# Side-chain changes in a minibinder against a fungal FAS1 domain-containing protein

The starting design was a helical minibinder of 64 residues, modelled against a FAS1 domain-containing protein from Leotiomycetes. All structures and binding outcomes described here were computed, and none was measured.

Target sequence: MPPSEDSPATSQPADPDTVILSDVLGSDRSIHIFAGFTRDFAQISQRFEDSSLNTTILAPVNSAIMALPRKPWEDPEDYDKLGGEAYEGKDGEDRASRNLRRFVEAHVVPASPWKEGDKLKTLAGGDIWWESKNGAKIIQPGNIEVSSVKSKVHNGEVWVLKGVRNYA

Starting design: MPPASRRSFSRRFRRLYRRLERLAERGRRLSPKEVREIIREIREVSPGNRIKARFLFEILELLQ

Structure prediction before any mutation:
Amino acid sequence: MPPSEDSPATSQPADPDTVILSDVLGSDRSIHIFAGFTRDFAQISQRFEDSSLNTTILAPVNSAIMALPRKPWEDPEDYDKLGGEAYEGKDGEDRASRNLRRFVEAHVVPASPWKEGDKLKTLAGGDIWWESKNGAKIIQPGNIEVSSVKSKVHNGEVWVLKGVRNYA
Amino acid sequence: MPPASRRSFSRRFRRLYRRLERLAERGRRLSPKEVREIIREIREVSPGNRIKARFLFEILELLQ
């Protein structure tokens, strides 16, 4: 008996070219926190809406972000210079915003498809590549496992990560 | 000079975050009334810093 008795009820979109990265980020609850961060930065969001560009988004799962020992906008140097109120007030918001932008950009690769062995740079400027190990895609540096490639769309791909790139 | 009020926001933010974190770890789903109350609390502990507020709002969304 074929398991297709539970035929995918998915009404495949008639034209997958009409689905873009911003649509995928808004629909996947497992990466909800990261998706929310991306919406704070217009230039980054505009890239995800641009059908003329190609992007691989490396989106950490919610649990990976919540397990971080410091929030994504927290930089130890800011605490060293300014103390525990480093992120309070308007100056603190601007500081948190710049740090969070850097965090998000470290998870954005301006290329898709992204082939194994291609060493590229993230929007944050750091080197990045991936390799296959034991049937899984591993992001380097940092040895971060990709848990799934959930969404392939016209202008790129979203790869869900089990960990967080700490580019700071 | 209001350093006490800035310190109070930081302490209240951390307390609210830890409460939400624990609820999320337990898989707790909140009632609409609880959600409205927490929205009010988020606004009180993160005035003028939309980055910190965004973080708490996204976690709150996971609890619904």
């Amino acid at each position: 008996m074929p398991p297709s008795e539970d035929s995918p009820a998915t009404s495949q979109p008639a034209d997958p070219d009409t689905v873009i990265l911003s649509d995928v980020l808004g629909s996947d609850r497992s990466i909800h926190i990261f998706a929310g961060f991306t919406r704070d930065f217009a230039q980054i969001s505009q890239r995800f809406e641009d059908s003329s560009l190609n992007t691989t988004i490396l989106a950490p799962v919610n649990s990976a972000i919540m397990a971080l020992p410091r929030k994504p906008w927290e930089d130890p140097e800011d605490y060293d210079k300014l103390g525990g109120e480093a992120y309070e007030g308007k100056d603190g918001e601007d500081r948190a915003s710049r740090n969070l932008r850097r965090f998000v950009e470290a998870h954005v690769v301006p290329a898709s498809p992204w082939k194994e062995g291609d060493k590229l740079k993230t929007l944050a400027g750091g080197d990045i590549w991936w390799e296959s190990k034991n049937g899984a895609k591993i992001i380097q540096p940092g040895n971060i496992e990709v848990s799934s490639v959930k969404s392939k769309v016209h202008n790129g791909e979203v790869w869900v990560l089990k960990g967080v790139r700490n580019y700071a | 000079m209001p350093p006490a009020s800035r310190r109070s926001f930081s302490r209240r933010f951390r307390r609210l975050y830890r409460r939400l974190e624990r609820l999320a770890e337990r898989g707790r789903r909140l009632s609409p009334k609880e959600v409205r109350e927490i929205i009010r609390e988020i606004r009180e502990v993160s005035p003028g810093n939309r980055i910190k507020a965004r973080f708490l709002f996204e976690i709150l969304e996971l609890l619904q």

The binder met the target mainly through its third helix. Along it, Ile51 lay against target Trp73, Ala96, Ser97 and Leu100, Phe55 against target Ile33, Phe37, Lys71 and Trp73, and Leu62 against target His32, Ile33 and Asn62. Binder Arg50, Lys52, Arg54 and Glu58 formed salt bridges with target Glu93, Glu88, Asp40 and Arg39, respectively. The first helix ran alongside, reaching target Met66 and the loop residues Lys71, Trp73, Glu85 and Glu88. Each candidate was made from the current lead, initially this design, and compared with it.

## 1. L62D

L62D was predicted to impair binding severely. In the third helix, leucine had rested against target His32, Ile33 and Asn62, whereas aspartate reached only His32. A short, charged side chain probably could not replace the nonpolar cover that leucine gave Ile33. The starting design remained the current lead.

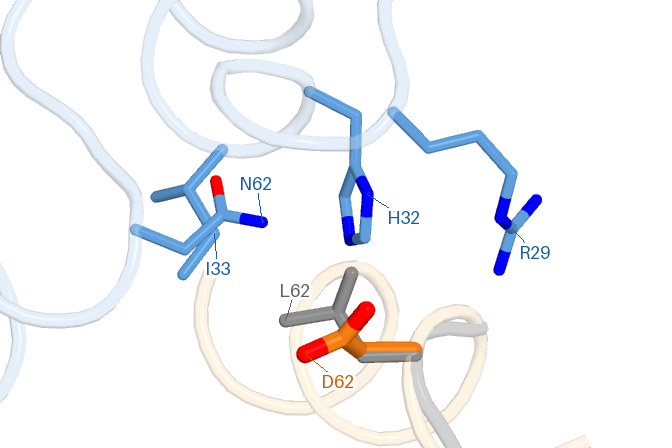
L62D beside target Arg29, His32, Ile33 and Asn62, with the old side chain in gray, the new one in orange and target residues in blue. Here and below, any dashes link polar atoms that lie close in one sampled model; the text goes by what most predictions agree on, which may be fewer bonds.

## 2. R6E

With R6E, predicted binding was essentially unchanged. Arginine, near the start of the first helix, had lain against target Glu85 and Glu88, and glutamate only grazed them. Reversing a charge beside acidic residues might have been expected to cost something, so this contact was probably peripheral. The change was not kept.

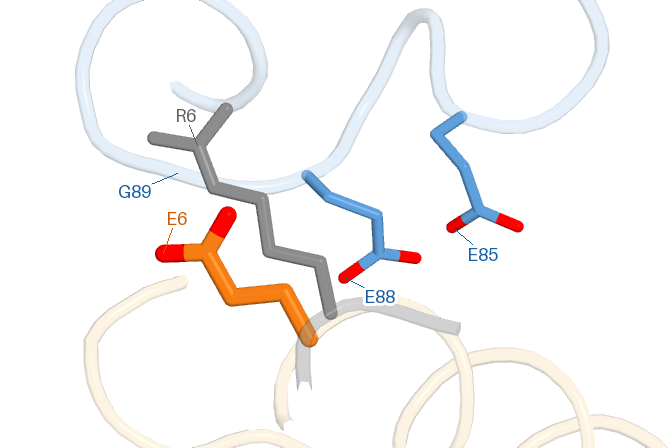
R6E near target Glu85, Glu88 and Gly89.

## 3. E61L

E61L scored below the current lead and was dropped. At the end of the third helix, the backbone hydrogen bond to target Arg29 survived, but leucine lost the contact that glutamate had made with target His32. This polar edge of the site may suit a side chain able to accept hydrogen bonds.

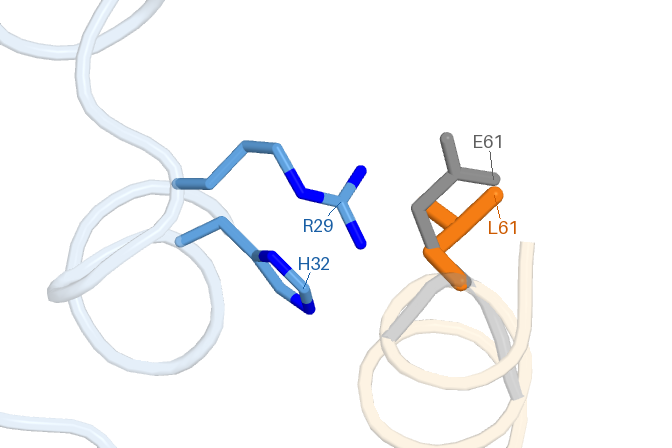
E61L near target Arg29 and His32.

## 4. N49L

Computed binding went down sharply with N49L, which was discarded. In the loop before the third helix, asparagine had hydrogen-bonded to the backbone of target Tyr87 while touching target Glu93. Leucine retained the Glu93 contact but, although similar in size, has no polar group for that bond. Its loss was the likely cause of the decline.

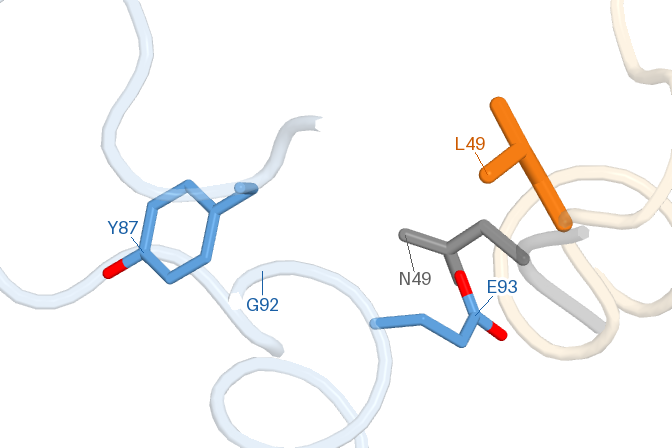
N49L with target Tyr87, Gly92 and Glu93.

## 5. F13Y/I51Q/F55A

The combination F13Y/I51Q/F55A scored far below the current lead. The binder could no longer be placed reliably on the target, so no new contacts could be assigned. Phe13 in the first helix and Ile51 and Phe55 in the third had all touched target Trp73. Making position 51 polar and removing the ring at 55 plausibly dismantled the hydrophobic centre of the interface, but the individual effects could not be separated. None of the changes was kept.

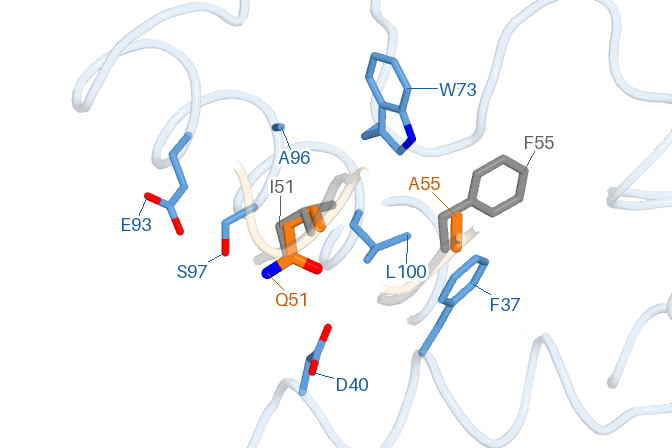
I51Q and F55A shown with target Phe37, Asp40, Trp73, Glu93, Ala96, Ser97 and Leu100.

## 6. R6P/S10R/F13A

Predicted binding was reduced by R6P/S10R/F13A, all in the first helix. Pro6 touched target Glu88 but no longer Glu85. Arg10 exchanged the serine's hydrogen bond to target Glu88 for one to the backbone of target Gly84, and Ala13 lost the contact with target Trp73. Proline can also distort a helix, and any of these effects may have contributed. The current lead stayed in place.

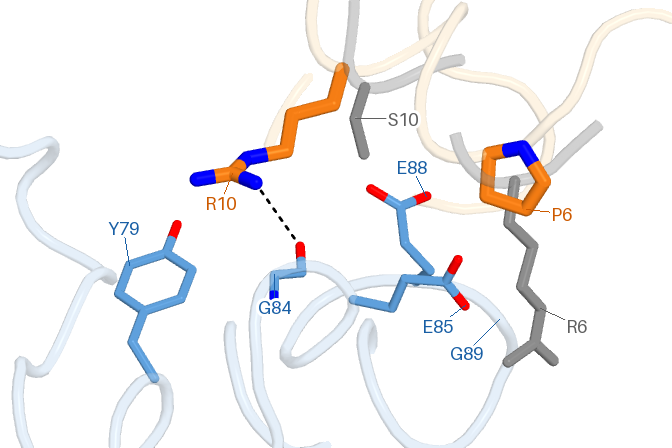
S10R and R6P near target Tyr79, Gly84, Glu85 and Glu88.

## 7. F13M/K52I/E58A

F13M/K52I/E58A was predicted to be tolerated, with no clear gain. Met13 made no lasting contact with the target, and Ile52 stayed against target Trp73 without the salt bridge to Glu88. Ala58 gave up the hydrogen bond to target His32 and the salt bridge to Arg39. Meanwhile, binder Phe9 reached target Glu88, Gly48 formed a backbone hydrogen bond with target Gly89, and Glu61 hydrogen-bonded to target His32. Either the lost interactions mattered little or the new ones offset them. The candidate was not adopted.

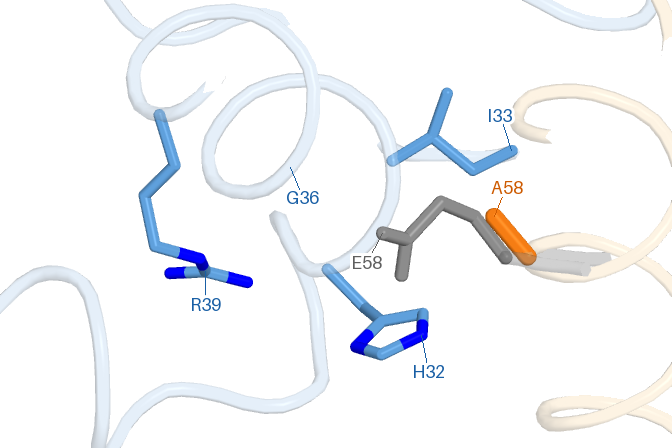
E58A beside target His32, Ile33, Gly36 and Arg39.

## 8. L62H

L62H was predicted to be highly damaging and was not retained. Histidine hydrogen-bonded to target Asn62 and, through a backbone group, to target His32, but lost leucine's contact with Ile33. Binder Glu21 also parted from target Met66. Aspartate at position 62 had likewise lost Ile33, suggesting that nonpolar contact there was worth more than added hydrogen bonds.

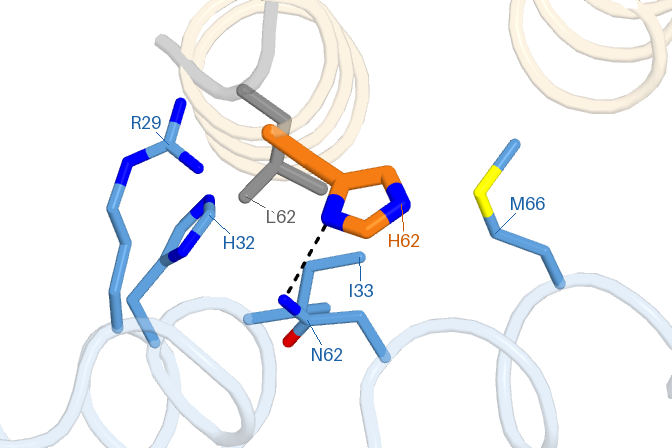
L62H among target Arg29, His32, Ile33, Asn62 and Met66.

## 9. Y17F

Y17F was predicted to improve binding. Tyrosine in the first helix had leaned on target Lys71, and phenylalanine kept that contact while also reaching target Met66. Without the hydroxyl, the ring presumably settled more readily between the methionine and the aliphatic part of the lysine. This candidate became the current lead.

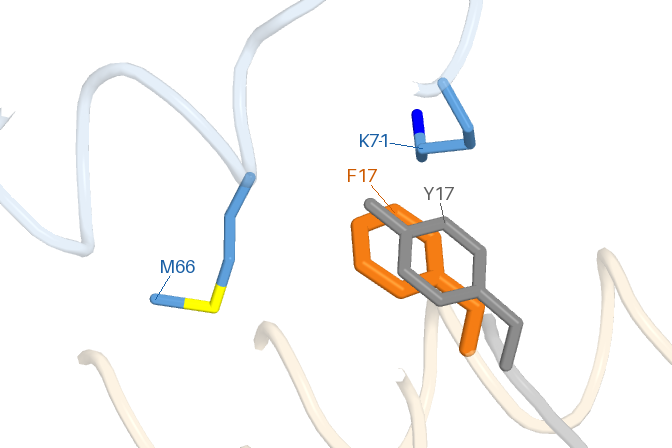
Y17F next to target Met66 and Lys71.

## 10. R6H/E58T/I59Y

With R6H/E58T/I59Y, computed binding fell steeply, and the changes were set aside. His6 touched target Gly84 instead of Glu85 and Glu88. Thr58 lay against target His32 and Ile33 but lacked the glutamate's hydrogen bond to His32. Tyr59 met target Ile33 and Met66, as isoleucine had in the current lead. These modest differences did not explain so large a drop. The bulk of tyrosine may have fitted poorly, but it was not tested alone.

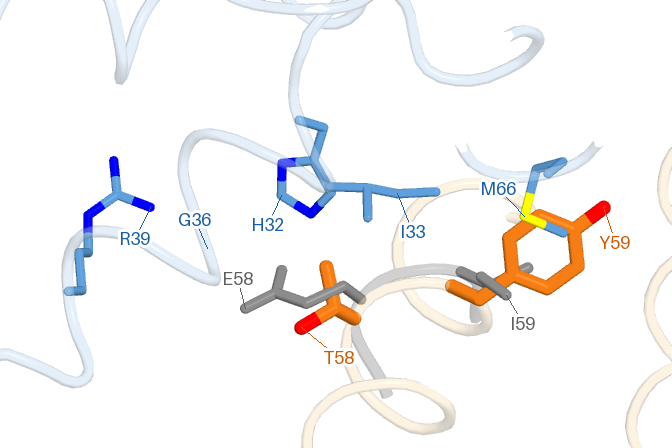
E58T and I59Y with target His32, Ile33, Gly36, Arg39 and Met66.

## 11. I59L

I59L scored far below the current lead. Isoleucine in the third helix had bridged target Ile33 and Met66, whereas leucine touched only Met66, and binder Phe17 lost its own contact with that methionine. Since these side chains are isomers, the result pointed to a need for a particular shape, with branching close to the backbone. Ile59 was retained.

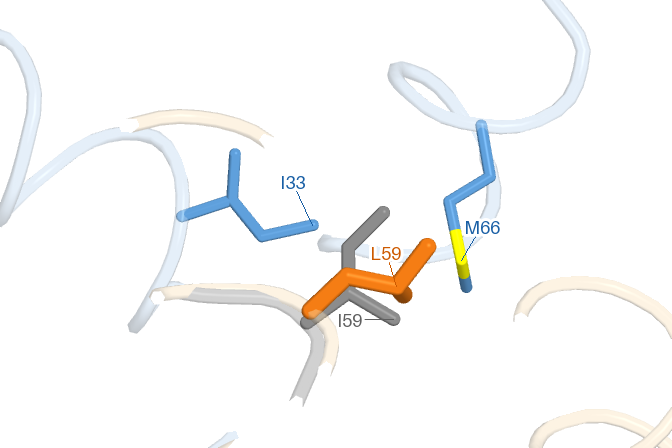
I59L beside target Ile33 and Met66.

## 12. E58L

Computed binding went up with E58L. In the current lead, this third-helix glutamate had hydrogen-bonded to target His32 and touched Ile33. Leucine gave up the bond and spread across target Ile33, Gly36 and Phe37. Glycine leaves room on a helix surface, and filling it with a nonpolar group probably accounted for the gain. The improvement came even though binder Ile59 lost contact with Ile33 and binder Arg50 lost its backbone hydrogen bond to target Glu93. E58L was carried forward with Y17F.

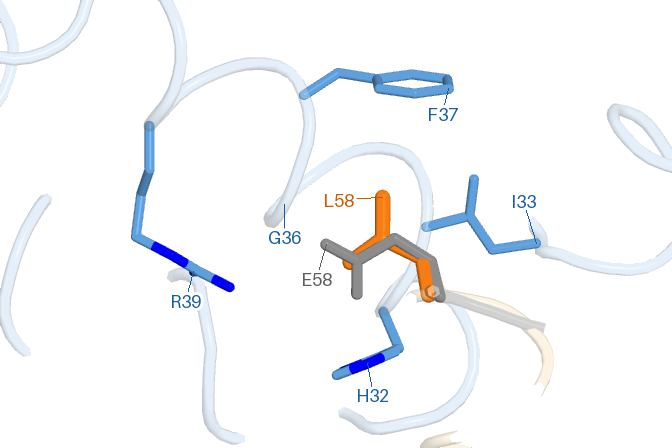
E58L with target His32, Ile33, Gly36, Phe37 and Arg39.

## 13. R14E/E21S/I51V

R14E/E21S/I51V was predicted to be advantageous. In the first helix, Arg14 had made no persistent target contact, but glutamate formed a salt bridge with target Lys71. Ser21, like the glutamate before it, only brushed target Met66. The smaller Val51 kept target Trp73, Ala96 and Ser97 while losing Leu100. Binder Phe55 now reached target Ile65, and Arg50 regained its backbone hydrogen bond to target Glu93. The new salt bridge and a slightly different seating of the third helix were both plausible explanations, and neither was isolated. All three changes entered the current lead.

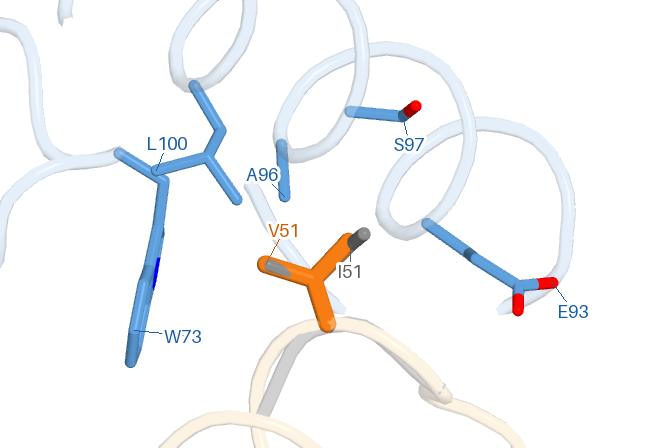
I51V among target Trp73, Glu93, Ala96, Ser97 and Leu100.

## 14. F55Y

F55Y left predicted binding about the same. Tyrosine preserved the contacts with target Ile33, Phe37, Ile65, Lys71 and Trp73 and added Pro72. This central pocket apparently had room for a hydroxyl but offered it no evident hydrogen bond. Phe55 was kept.

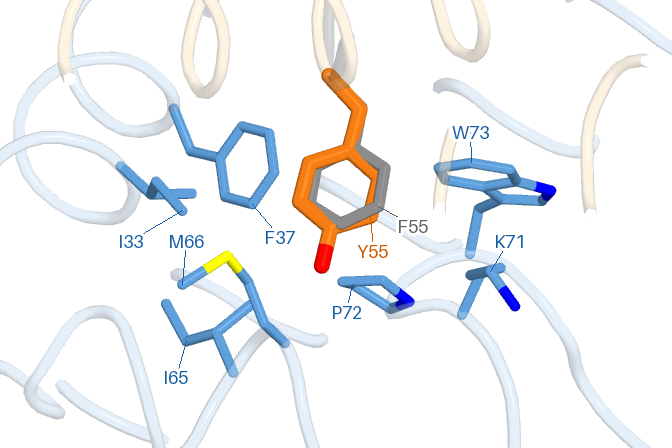
F55Y surrounded by target Ile33, Phe37, Ile65, Met66, Lys71, Pro72 and Trp73.

## 15. I39V

I39V scored level with the current lead and was not taken up. The position lies in the binder's second helix, and neither side chain made sustained contact with the target. Removing a methyl group away from the interface seemingly disturbed little.

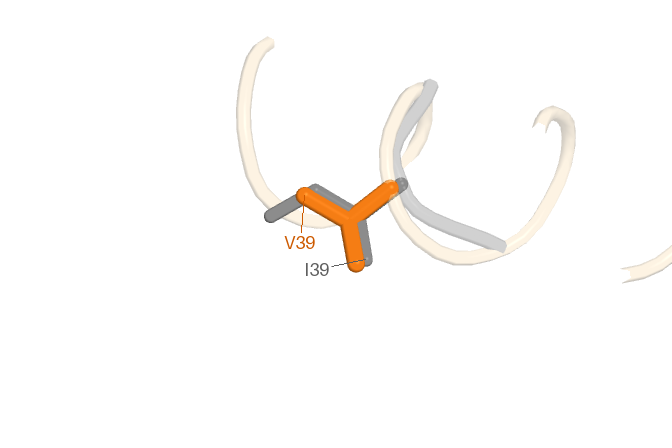
I39V, with no target residue near enough to be drawn.

## 16. F9R

Predicted binding was effectively unchanged by F9R. Phenylalanine in the first helix had no stable target contact, and arginine only skimmed target Glu88 without forming a salt bridge. A complementary charge nearby was apparently not enough, and the current lead stood.

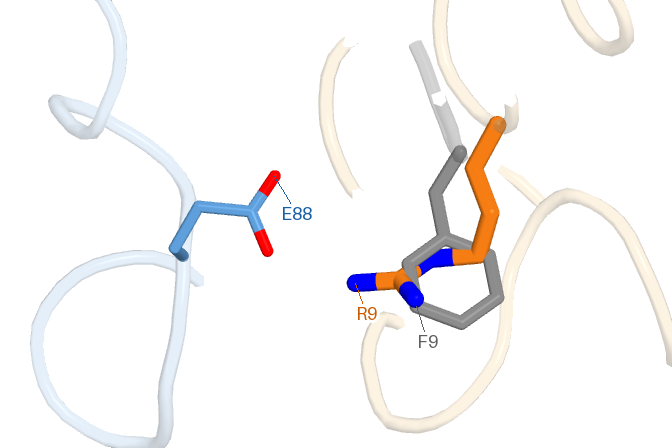
F9R near target Glu88.

## The final design and what the target favors

The best design overall was candidate 13, which carried R14E/Y17F/E21S/I51V/E58L. It scored far above the starting design, and its interface was predicted with confidence.

Final design: MPPASRRSFSRRFERLFRRLSRLAERGRRLSPKEVREIIREIREVSPGNRVKARFLFLILELLQ

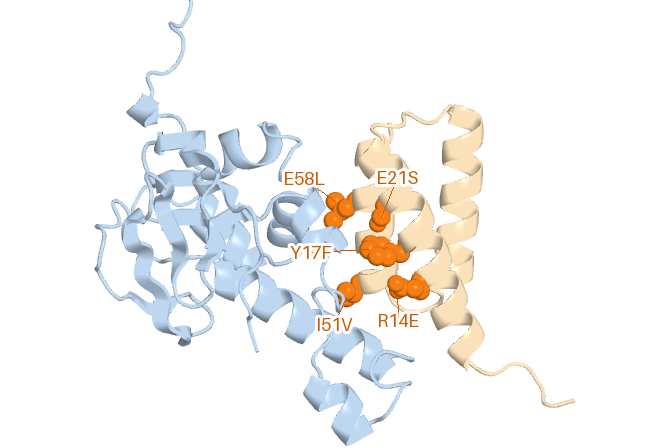
The final complex, with the target in pale blue, the binder in pale orange and side chains that differ from the start as orange spheres.

The predictions favored a continuous nonpolar face on the binder's third helix. This comprised valine or isoleucine at 51 against target Trp73, phenylalanine or tyrosine at 55 in the central pocket, and leucine at 58 over target Gly36 and Phe37. It continued with isoleucine at 59 beside target Met66 and leucine at 62 against target Ile33. From the first helix, phenylalanine at 17 extended the patch to target Met66 and Lys71.

Around this face, the predictions favored binder Asn49, bonded to the backbone of target Tyr87, and Glu61 beside target His32. The final model also paired binder Glu14, Arg50 and Arg54 with target Lys71, Glu93 and Asp40, although these salt bridges were not tested individually. Binder positions 6, 9 and 39 each accepted a substitution with little computed effect.

The changes the predictions argued against were aspartate or histidine at 62, leucine at 49, 59 or 61, and the combined replacement of the side chains at 13, 51 and 55 around target Trp73.